Scientist: The target is the flagellar basal body rod protein FlgB, from Betaproteobacteria.

Target sequence: MIEKTEAVTTQMLKLALDAASLNHEAIANNIANVNTPGYAPVRVNFDEQLAGLRETLEQGGRVKADMLAGIQPVFEREATPVDIESDRTAALDMETAKLAQNTVHYEALLKVAGMRMSMVNSAINEGKR

Starting minibinder: MDEDEIELNFAFLIITIQALSKPGPNYEAVFEKFEKAAKKISKNPELKEKFLKIVEEIKKAYEELKK

Folding the sequences together gives this model.
């Protein structure tokens, strides 16, 4: 976690970036194992944990640090292996689409991180001068 | 200096982006909701412009995914 002098949104951003990184690993594993009998795909549990945060923001509320407590992206292995013989091509196409989506998603988060950092630096410099 | 306004805009932007973490048909609606909220929330014209510009860049990247 980023230190306390940063806003809660810095922590939100770190969690989201961590989730995107884990999601990349999950997708890569699923692609690498598309032909592996008995393999159960991996996914990242993260977005479901944000539902209360989304509702708070849509109602105009503020995000507080305690709302982030216990939110952590984690791997989850699906309970049932994919039937490779019947849908391997479709599964690979879907994982490939997820990979492309996750790349754009990660880059979007990096753009936001850069903007956040730039605004923090400007405030520090103005306070010193 | 309105740090609460900045925090609210960033929180909404991050959550909006997270709603687009999976392939799906609704990203335009989600970005439209953010743009509407940003115009309402941000009183600083320069700050509003920066948020709307980054939203536009992100929307363009997602639209290219659709090909």
């Amino acid at each position: 976690m980023i230190e306390k002098t940063e806003a809660v949104t810095t922590q939100m951003l770190k969690l989201a970036l961590d989730a995107a990184s884990l999601n990349h690993e999950a997708i890569a594993n699923n692609i690498a194992n598309v032909n592996t009998p008995g393999y159960a795909p991996v996914r990242v549990n993260f977005d479901e944990q944000l539902a209360g945060l989304r509702e708070t923001l849509e109602q105009g509320g503020r995000v507080k640090a305690d709302m982030l407590a216990g939110i952590q992206p984690v791997f989850e292995r699906e309970a049932t292996p994919v039937d490779i013989e019947s849908d391997r091509t479709a599964a690979l196409d879907m994982e490939t689409a997820k990979l492309a989506q996750n790349t754009v998603h990660y880059e979007a988060l990096l753009k936001v991180a850069g903007m956040r950092m730039s605004m923090v630096n400007s405030a520090i410099n103005e306070g010193k001068r | 200096m309105d740090e609460d306004e900045i925090e609210l805009n960033f929180a909404f932007l991050i959550i909006t982006i997270q709603a687009l973490s999976k392939p799906g048909p609704n990203y335009e609606a989600v970005f439209e909701k953010f743009e509407k909220a940003a115009k309402k929330i941000s009183k600083n014209p320069e700050l509003k412009e920066k948020f709307l510009k980054i939203v536009e860049e992100i929307k363009k990247a997602y639209e290219e995914l659709k090909k």

Colleague: Every structure and binding outcome here comes from computation rather than experiment.

Scientist: Round 1 makes the binder swaps Q18E and Y62F. Gln18 touches the target's Phe46 and Leu50, Tyr62 touches its Val104, and both hydrogen-bond to its His105. What happens?

Colleague: Predicted affinity is lower, so the starting design remains our template, the best so far. Glu18 keeps the same contacts, while Phe62 meets target His105 without a hydrogen bond. Either the missing hydroxyl or a charge beside nonpolar residues could be responsible.

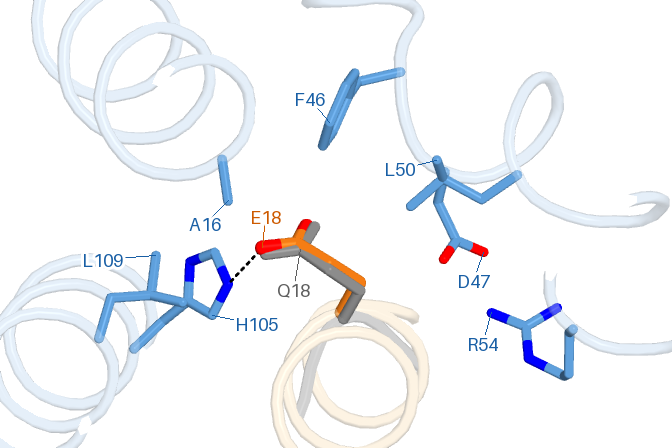
Q18E near target Phe46, Leu50 and His105, with the old side chain gray, the new one orange and target residues blue. The close-ups each come from a single predicted structure, whose polar contacts are dashed; the text goes by what most predictions agree on, which may be fewer bonds.

Scientist: Round 2 pairs Q18D with E7Q. Binder Glu7 hydrogen-bonds to target Thr9 and forms a salt bridge with Arg116.

Colleague: This is expected to be a much weaker binder. It cannot be placed reliably on the target, so its contacts are unknown. Neutralizing one side chain and shortening the other may loosen both ends of the binder's first helix.

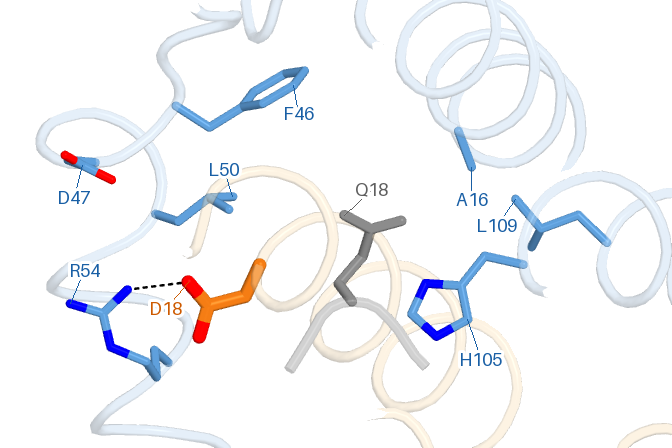
Q18D with target Phe46, Asp47, Leu50 and His105.

Scientist: What about F12Y and I54L in round 3? Binder Phe12 lies against target Leu57 and Glu58, and Ile54 against target Lys111, Val112 and Met115.

Colleague: The modelled interface improves, and both swaps enter the template. Tyr12 hydrogen-bonds to the backbone of target Leu57, while Leu54 keeps the same neighbors. The added hydroxyl is a plausible reason, though leucine could also fit better.

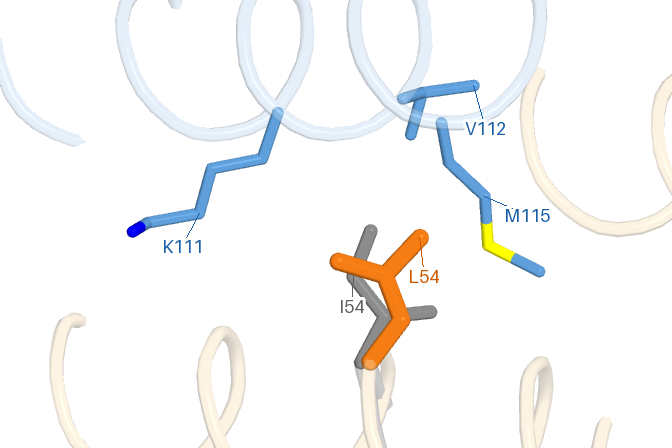
I54L beside target Lys111, Val112 and Met115.

Scientist: Round 4 tries A11L and Y62F. Binder Ala11 sits against target Met12 and Leu57, and in this template Tyr62 touches only target Val104.

Colleague: The pair is predicted to diminish binding. Leu11 additionally reaches target Val8, Thr9 and Val63, and Phe62 adds Gln101 and His105. However, binder Glu7 and Phe10 no longer rest against target Thr9, so the larger leucine may crowd that site.

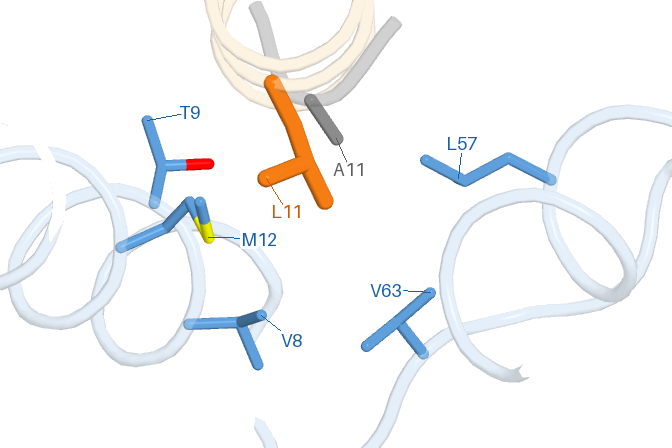
A11L among target Val8, Thr9, Met12, Leu57 and Val63.

Scientist: Round 5 brings K22E and V30E. Lys22, in the binder's loop, only grazes target Gln101, and Val30, on its second helix, has no lasting contact.

Colleague: Predicted affinity is higher, and both swaps carry forward. Glu30 forms a salt bridge with target Arg54, while Glu22 stays peripheral. Binder Gln18 and Ser21 gain hydrogen bonds to target Asp47. These gains seem to outweigh the lost links from binder Tyr27 to target Gln101 and binder Lys33 to target Glu58.

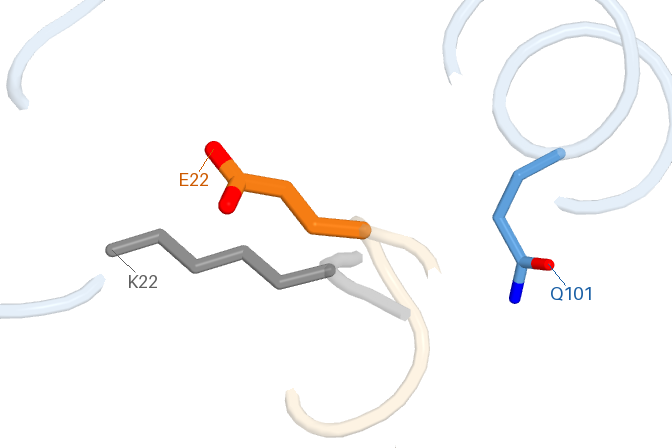
K22E near target Gln101.

Scientist: Round 6 combines E7R and P23M. Binder Glu7 still pairs with target Arg116, and Pro23 rests on target Ala97, Lys98 and Gln101.

Colleague: Predicted affinity is far lower, and no dependable binding arrangement emerges. Arg7 might repel target Arg116, and removing proline may make the loop too flexible.

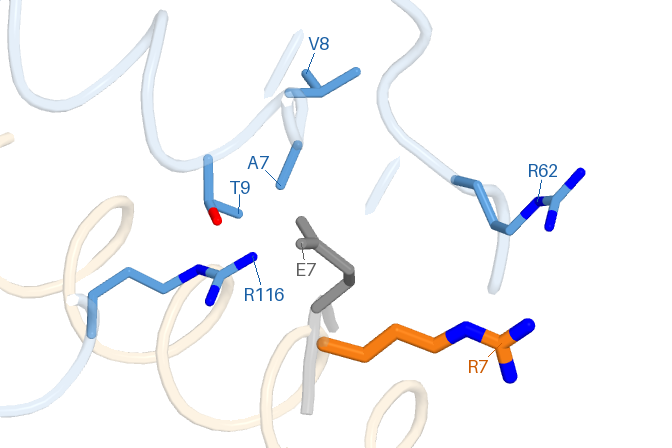
E7R laid onto the earlier design's pose, near target Thr9, Arg62 and Arg116.

Scientist: In round 7, the swaps are Y12I and Y62A. These binder tyrosines contact target Leu57 and Val104, respectively. How does that fare?

Colleague: The modelled interface deteriorates sharply. Ile12 touches target Leu57 but cannot offer the hydrogen bond, and Ala62 loses steady contact altogether. Both side chains may be too short to do a tyrosine's job.

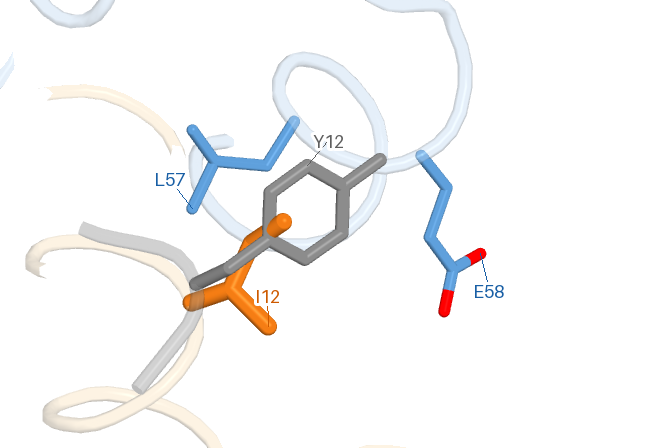
Y12I beside target Leu57 and Glu58.

Scientist: Round 8 uses D4N and Y62W. Binder Asp4 has a salt bridge to target Arg62, while Tyr62 leans on target Val104.

Colleague: This is expected to be a far weaker binder. Asn4 trades the salt bridge for a hydrogen bond to target Thr5. Trp62 still meets Val104, but binder Leu20, Ser21 and Pro23 each lose a contact. The lost charge could matter, or the bigger ring could disturb the loop.

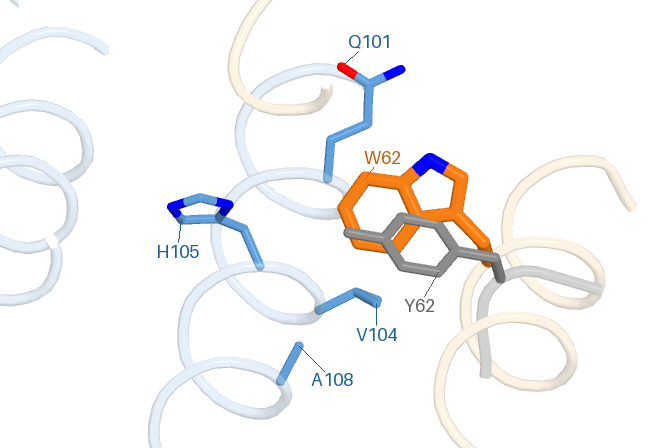
Y62W with target Gln101, Val104, His105 and Ala108.

Scientist: Round 9 restores two starting residues through Y12F and E22K. Binder Tyr12 bonds to the backbone of target Leu57, and Glu22 just brushes target Gln101.

Colleague: Together they are predicted to diminish binding greatly. Phe12 loses the hydrogen bond. Lys22 reaches target Asp47 and bonds through its backbone to Gln101, but binder Pro23 comes away from the target. The hydroxyl and the loop's seating may both matter.

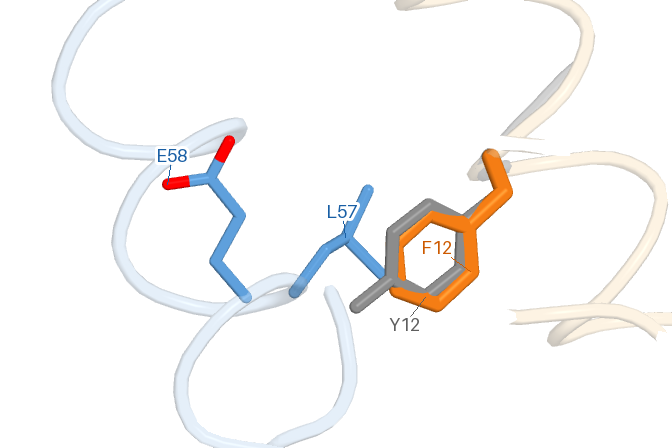
Y12F next to target Leu57 and Glu58.

Scientist: And round 10, with K50L and Y62F? Binder Lys50 touches target Met119, and Tyr62 touches target Val104.

Colleague: Predicted affinity is much lower. Leu50 moves to target Met115, Phe62 adds Gln101, and the backbone of binder Ile17 loses its bond to target His105. Y62F recurs in unfavorable pairs, which hints that the hydroxyl matters, but the template's contacts don't show why.

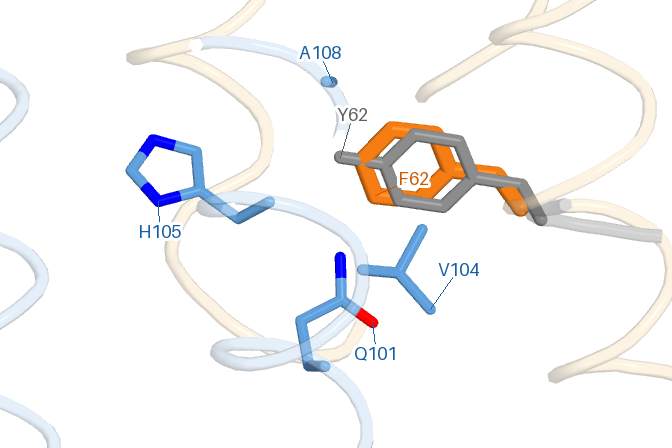
Y62F near target Gln101, Val104 and His105.

Scientist: Round 11 is E7P with E46Q. Binder Glu7 engages target Thr9 and Arg116, whereas Glu46 has no regular partner.

Colleague: The modelled interface deteriorates severely. Pro7 touches target Thr5 and Glu6 and has a backbone hydrogen bond to Thr9, but the salt bridge is gone. Gln46 stays uninvolved. Besides removing the charge, proline may distort the helix.

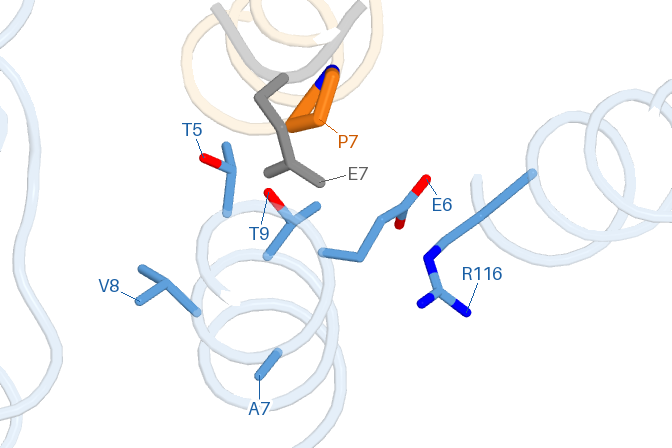
E7P with target Thr5, Glu6, Thr9 and Arg116.

Scientist: Round 12 changes that same glutamate with E7K and adds I58A. Binder Ile58 sits against target Ala108.

Colleague: A much weaker binder is expected, with no trustworthy placement on the target. Lysine would put a positive charge near target Arg116, and alanine could leave a gap over Ala108.

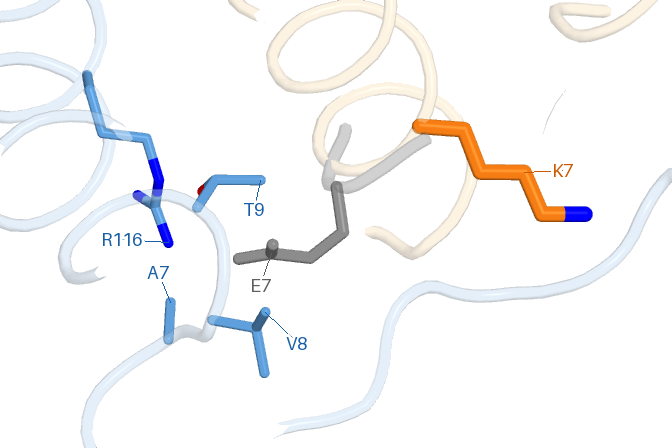
E7K laid onto the earlier design's pose, near target Thr9 and Arg116.

Scientist: What do Y12H and L13N do in round 13? Binder Tyr12 bonds to target Leu57, and Leu13 contacts target Val112.

Colleague: They are predicted to diminish binding substantially, and the binder shifts position. His12 touches Leu57 without the hydrogen bond, and Asn13 makes no stable contact. A polar amide is probably a poor partner for the target's valine.

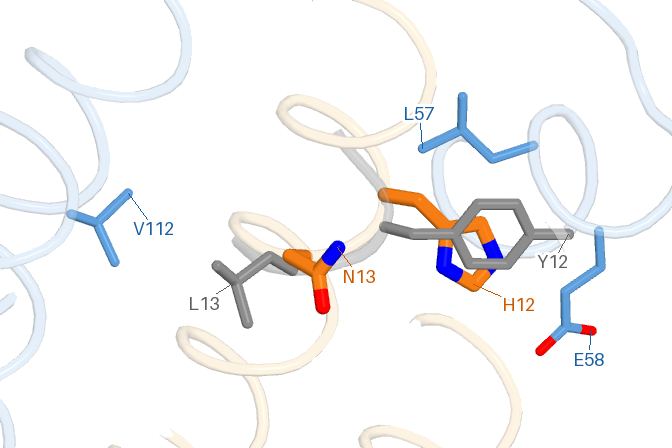
Y12H and L13N with target Leu57, Glu58 and Val112.

Scientist: Round 14 tries L8K and A37F. Binder Leu8 touches target Arg62, and Ala37, on the second helix, has no consistent contact.

Colleague: The pair is predicted to boost binding and joins the template. Lys8 and Phe37 both lie against target Leu57, and Lys8 hydrogen-bonds to the backbone of target Gly60. Binder Tyr12 now touches target Arg54 and bonds to Glu58. Enclosing Leu57 more fully may explain the gain, though neither swap is tested alone.

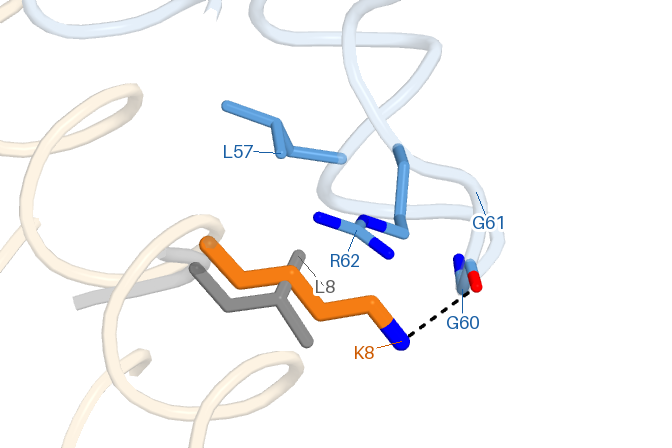
L8K beside target Leu57, Gly60, Gly61 and Arg62.

Scientist: Round 15 pairs E7Q with L20Q. Binder Glu7 now also contacts target Arg62 and the backbone of Thr9, while Leu20 bonds through its own backbone to target Gln101.

Colleague: Predicted affinity is lower. Gln20 keeps that backbone bond. Gln7 touches target Thr5 and Thr9 and bonds to the backbone of Val63, which may not repay the lost salt bridge and Thr9 hydrogen bonds.

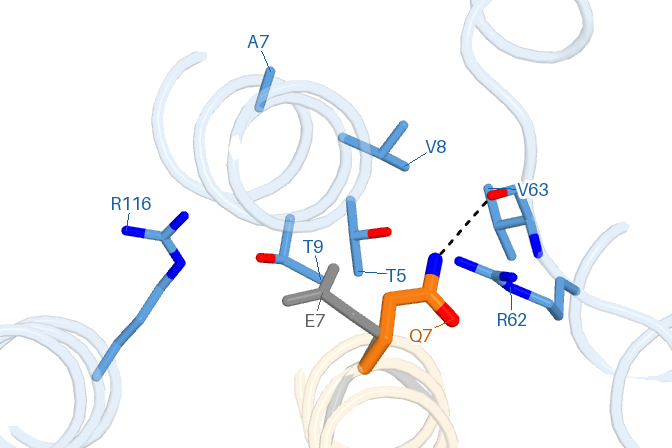
E7Q among target Thr5, Thr9, Val63 and Arg116.

Scientist: Round 16 makes E7L and L13V. Binder Glu7 holds target Thr9 and Arg116, and Leu13 meets target Val112.

Colleague: The modelled interface deteriorates greatly. Val13 still reaches Val112, but Leu7 only touches target Thr5 and Val8. Losing glutamate's polar bonds is a likely cause, consistent with its other replacements.

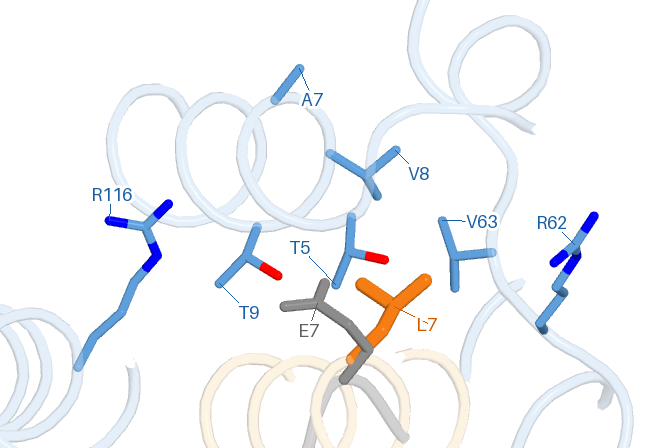
E7L near target Thr5, Val8, Thr9 and Arg116.

Scientist: How about K8Y and I17G in round 17? Binder Lys8 contacts target Leu57 and Gly60. Ile17 covers target Ala108 and Leu109, and its backbone bonds to His105.

Colleague: Predicted affinity is far lower, and the complex is too uncertain to assign contacts. Glycine removes a nonpolar side chain and may destabilize the helix, while tyrosine may not reproduce lysine's hydrogen bond.

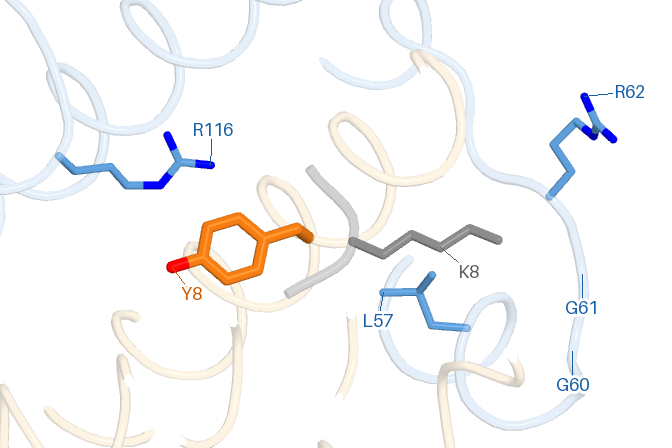
K8Y with target Leu57, Gly60 and Arg62.

Scientist: Round 18 combines F10L and Q18L. Binder Phe10 spans target Thr9, Val112, Met115, Arg116 and Met119. Gln18 touches target Phe46 and bonds to Asp47.

Colleague: This is expected to be a much weaker binder. Leu10 retains only Thr9 and Arg116. Leu18 meets target Ala16, Phe46 and Leu50, but Asp47 loses its bonds to binder positions 18 and 21. Both reduced coverage and lost polar pairing could contribute.

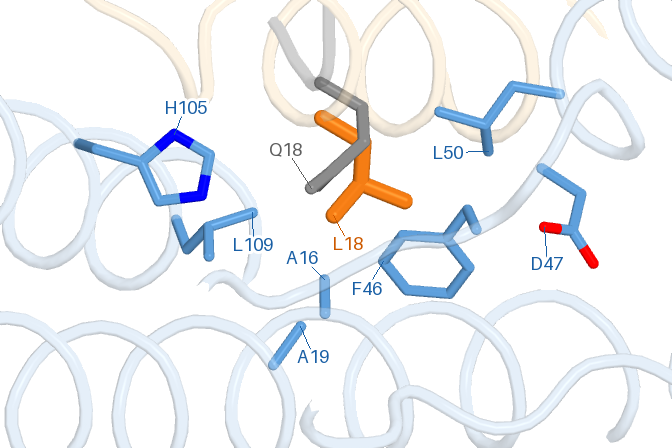
Q18L among target Ala16, Phe46, Asp47 and Leu50.

Scientist: Round 19 puts Q18L with L65W. Binder Gln18 has those same partners, and Leu65 rests on target Ala100, Gln101 and Val104.

Colleague: The swaps are predicted to diminish binding sharply. Trp65 loses Gln101, and Leu18 again gains nonpolar neighbors while both bonds to target Asp47 disappear. The repetition suggests that position 18 needs a hydrogen-bond donor.

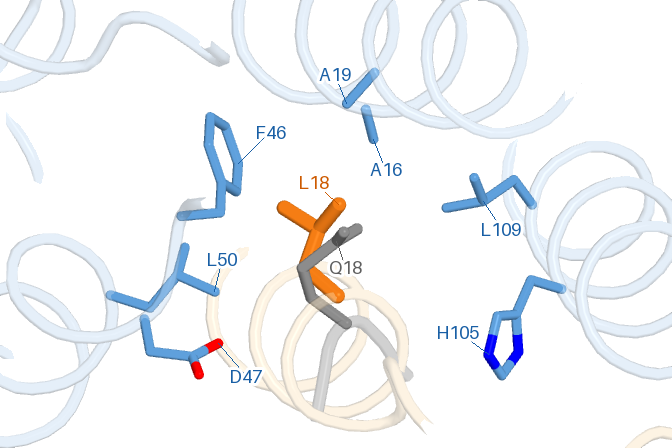
Q18L with target Phe46, Asp47, Leu50 and His105.

Scientist: Which design is best overall?

Colleague: The template from round 14, carrying L8K, F12Y, K22E, V30E, A37F and I54L. Its predicted affinity is far higher than the starting design's, and its interface is modelled with confidence.

Its sequence: MDEDEIEKNFAYLIITIQALSEPGPNYEAEFEKFEKFAKKISKNPELKEKFLKLVEEIKKAYEELKK

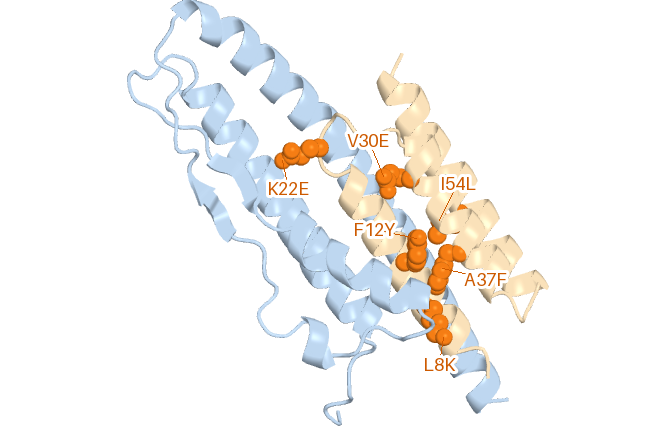
The whole final complex, with the target pale blue, the binder pale orange and side chains that differ from the start as orange spheres.

Scientist: So what does this target want from a binder?

Colleague: The predictions favor a broad nonpolar face. On the binder's first helix, aromatic Phe10 with Leu13 and Ile17 covers the target helix from Ala108 to Met119, while small Ala11, Ile14 and Ile15 meet target Met12. The third helix extends that face with Leu54, Ile58, Tyr62 and Leu65. Around target Leu57, they favor binder Lys8, Tyr12 and Phe37, which combine nonpolar contact with nearby hydrogen bonds.

They also favor specific polar partners: binder Glu7 for target Thr9 and Arg116, Asp4 for target Arg62, Glu30 for target Arg54, and the neutral donors Gln18 and Ser21 for target Asp47.

The models disfavor pairs that remove the charge at binder position 7, make 18 acidic or nonpolar, replace either tyrosine at 12 or 62, enlarge 11, or trim the nonpolar face. Because swaps always come in pairs, each preference is an inference, best supported where it recurs, at positions 7, 12, 18 and 62.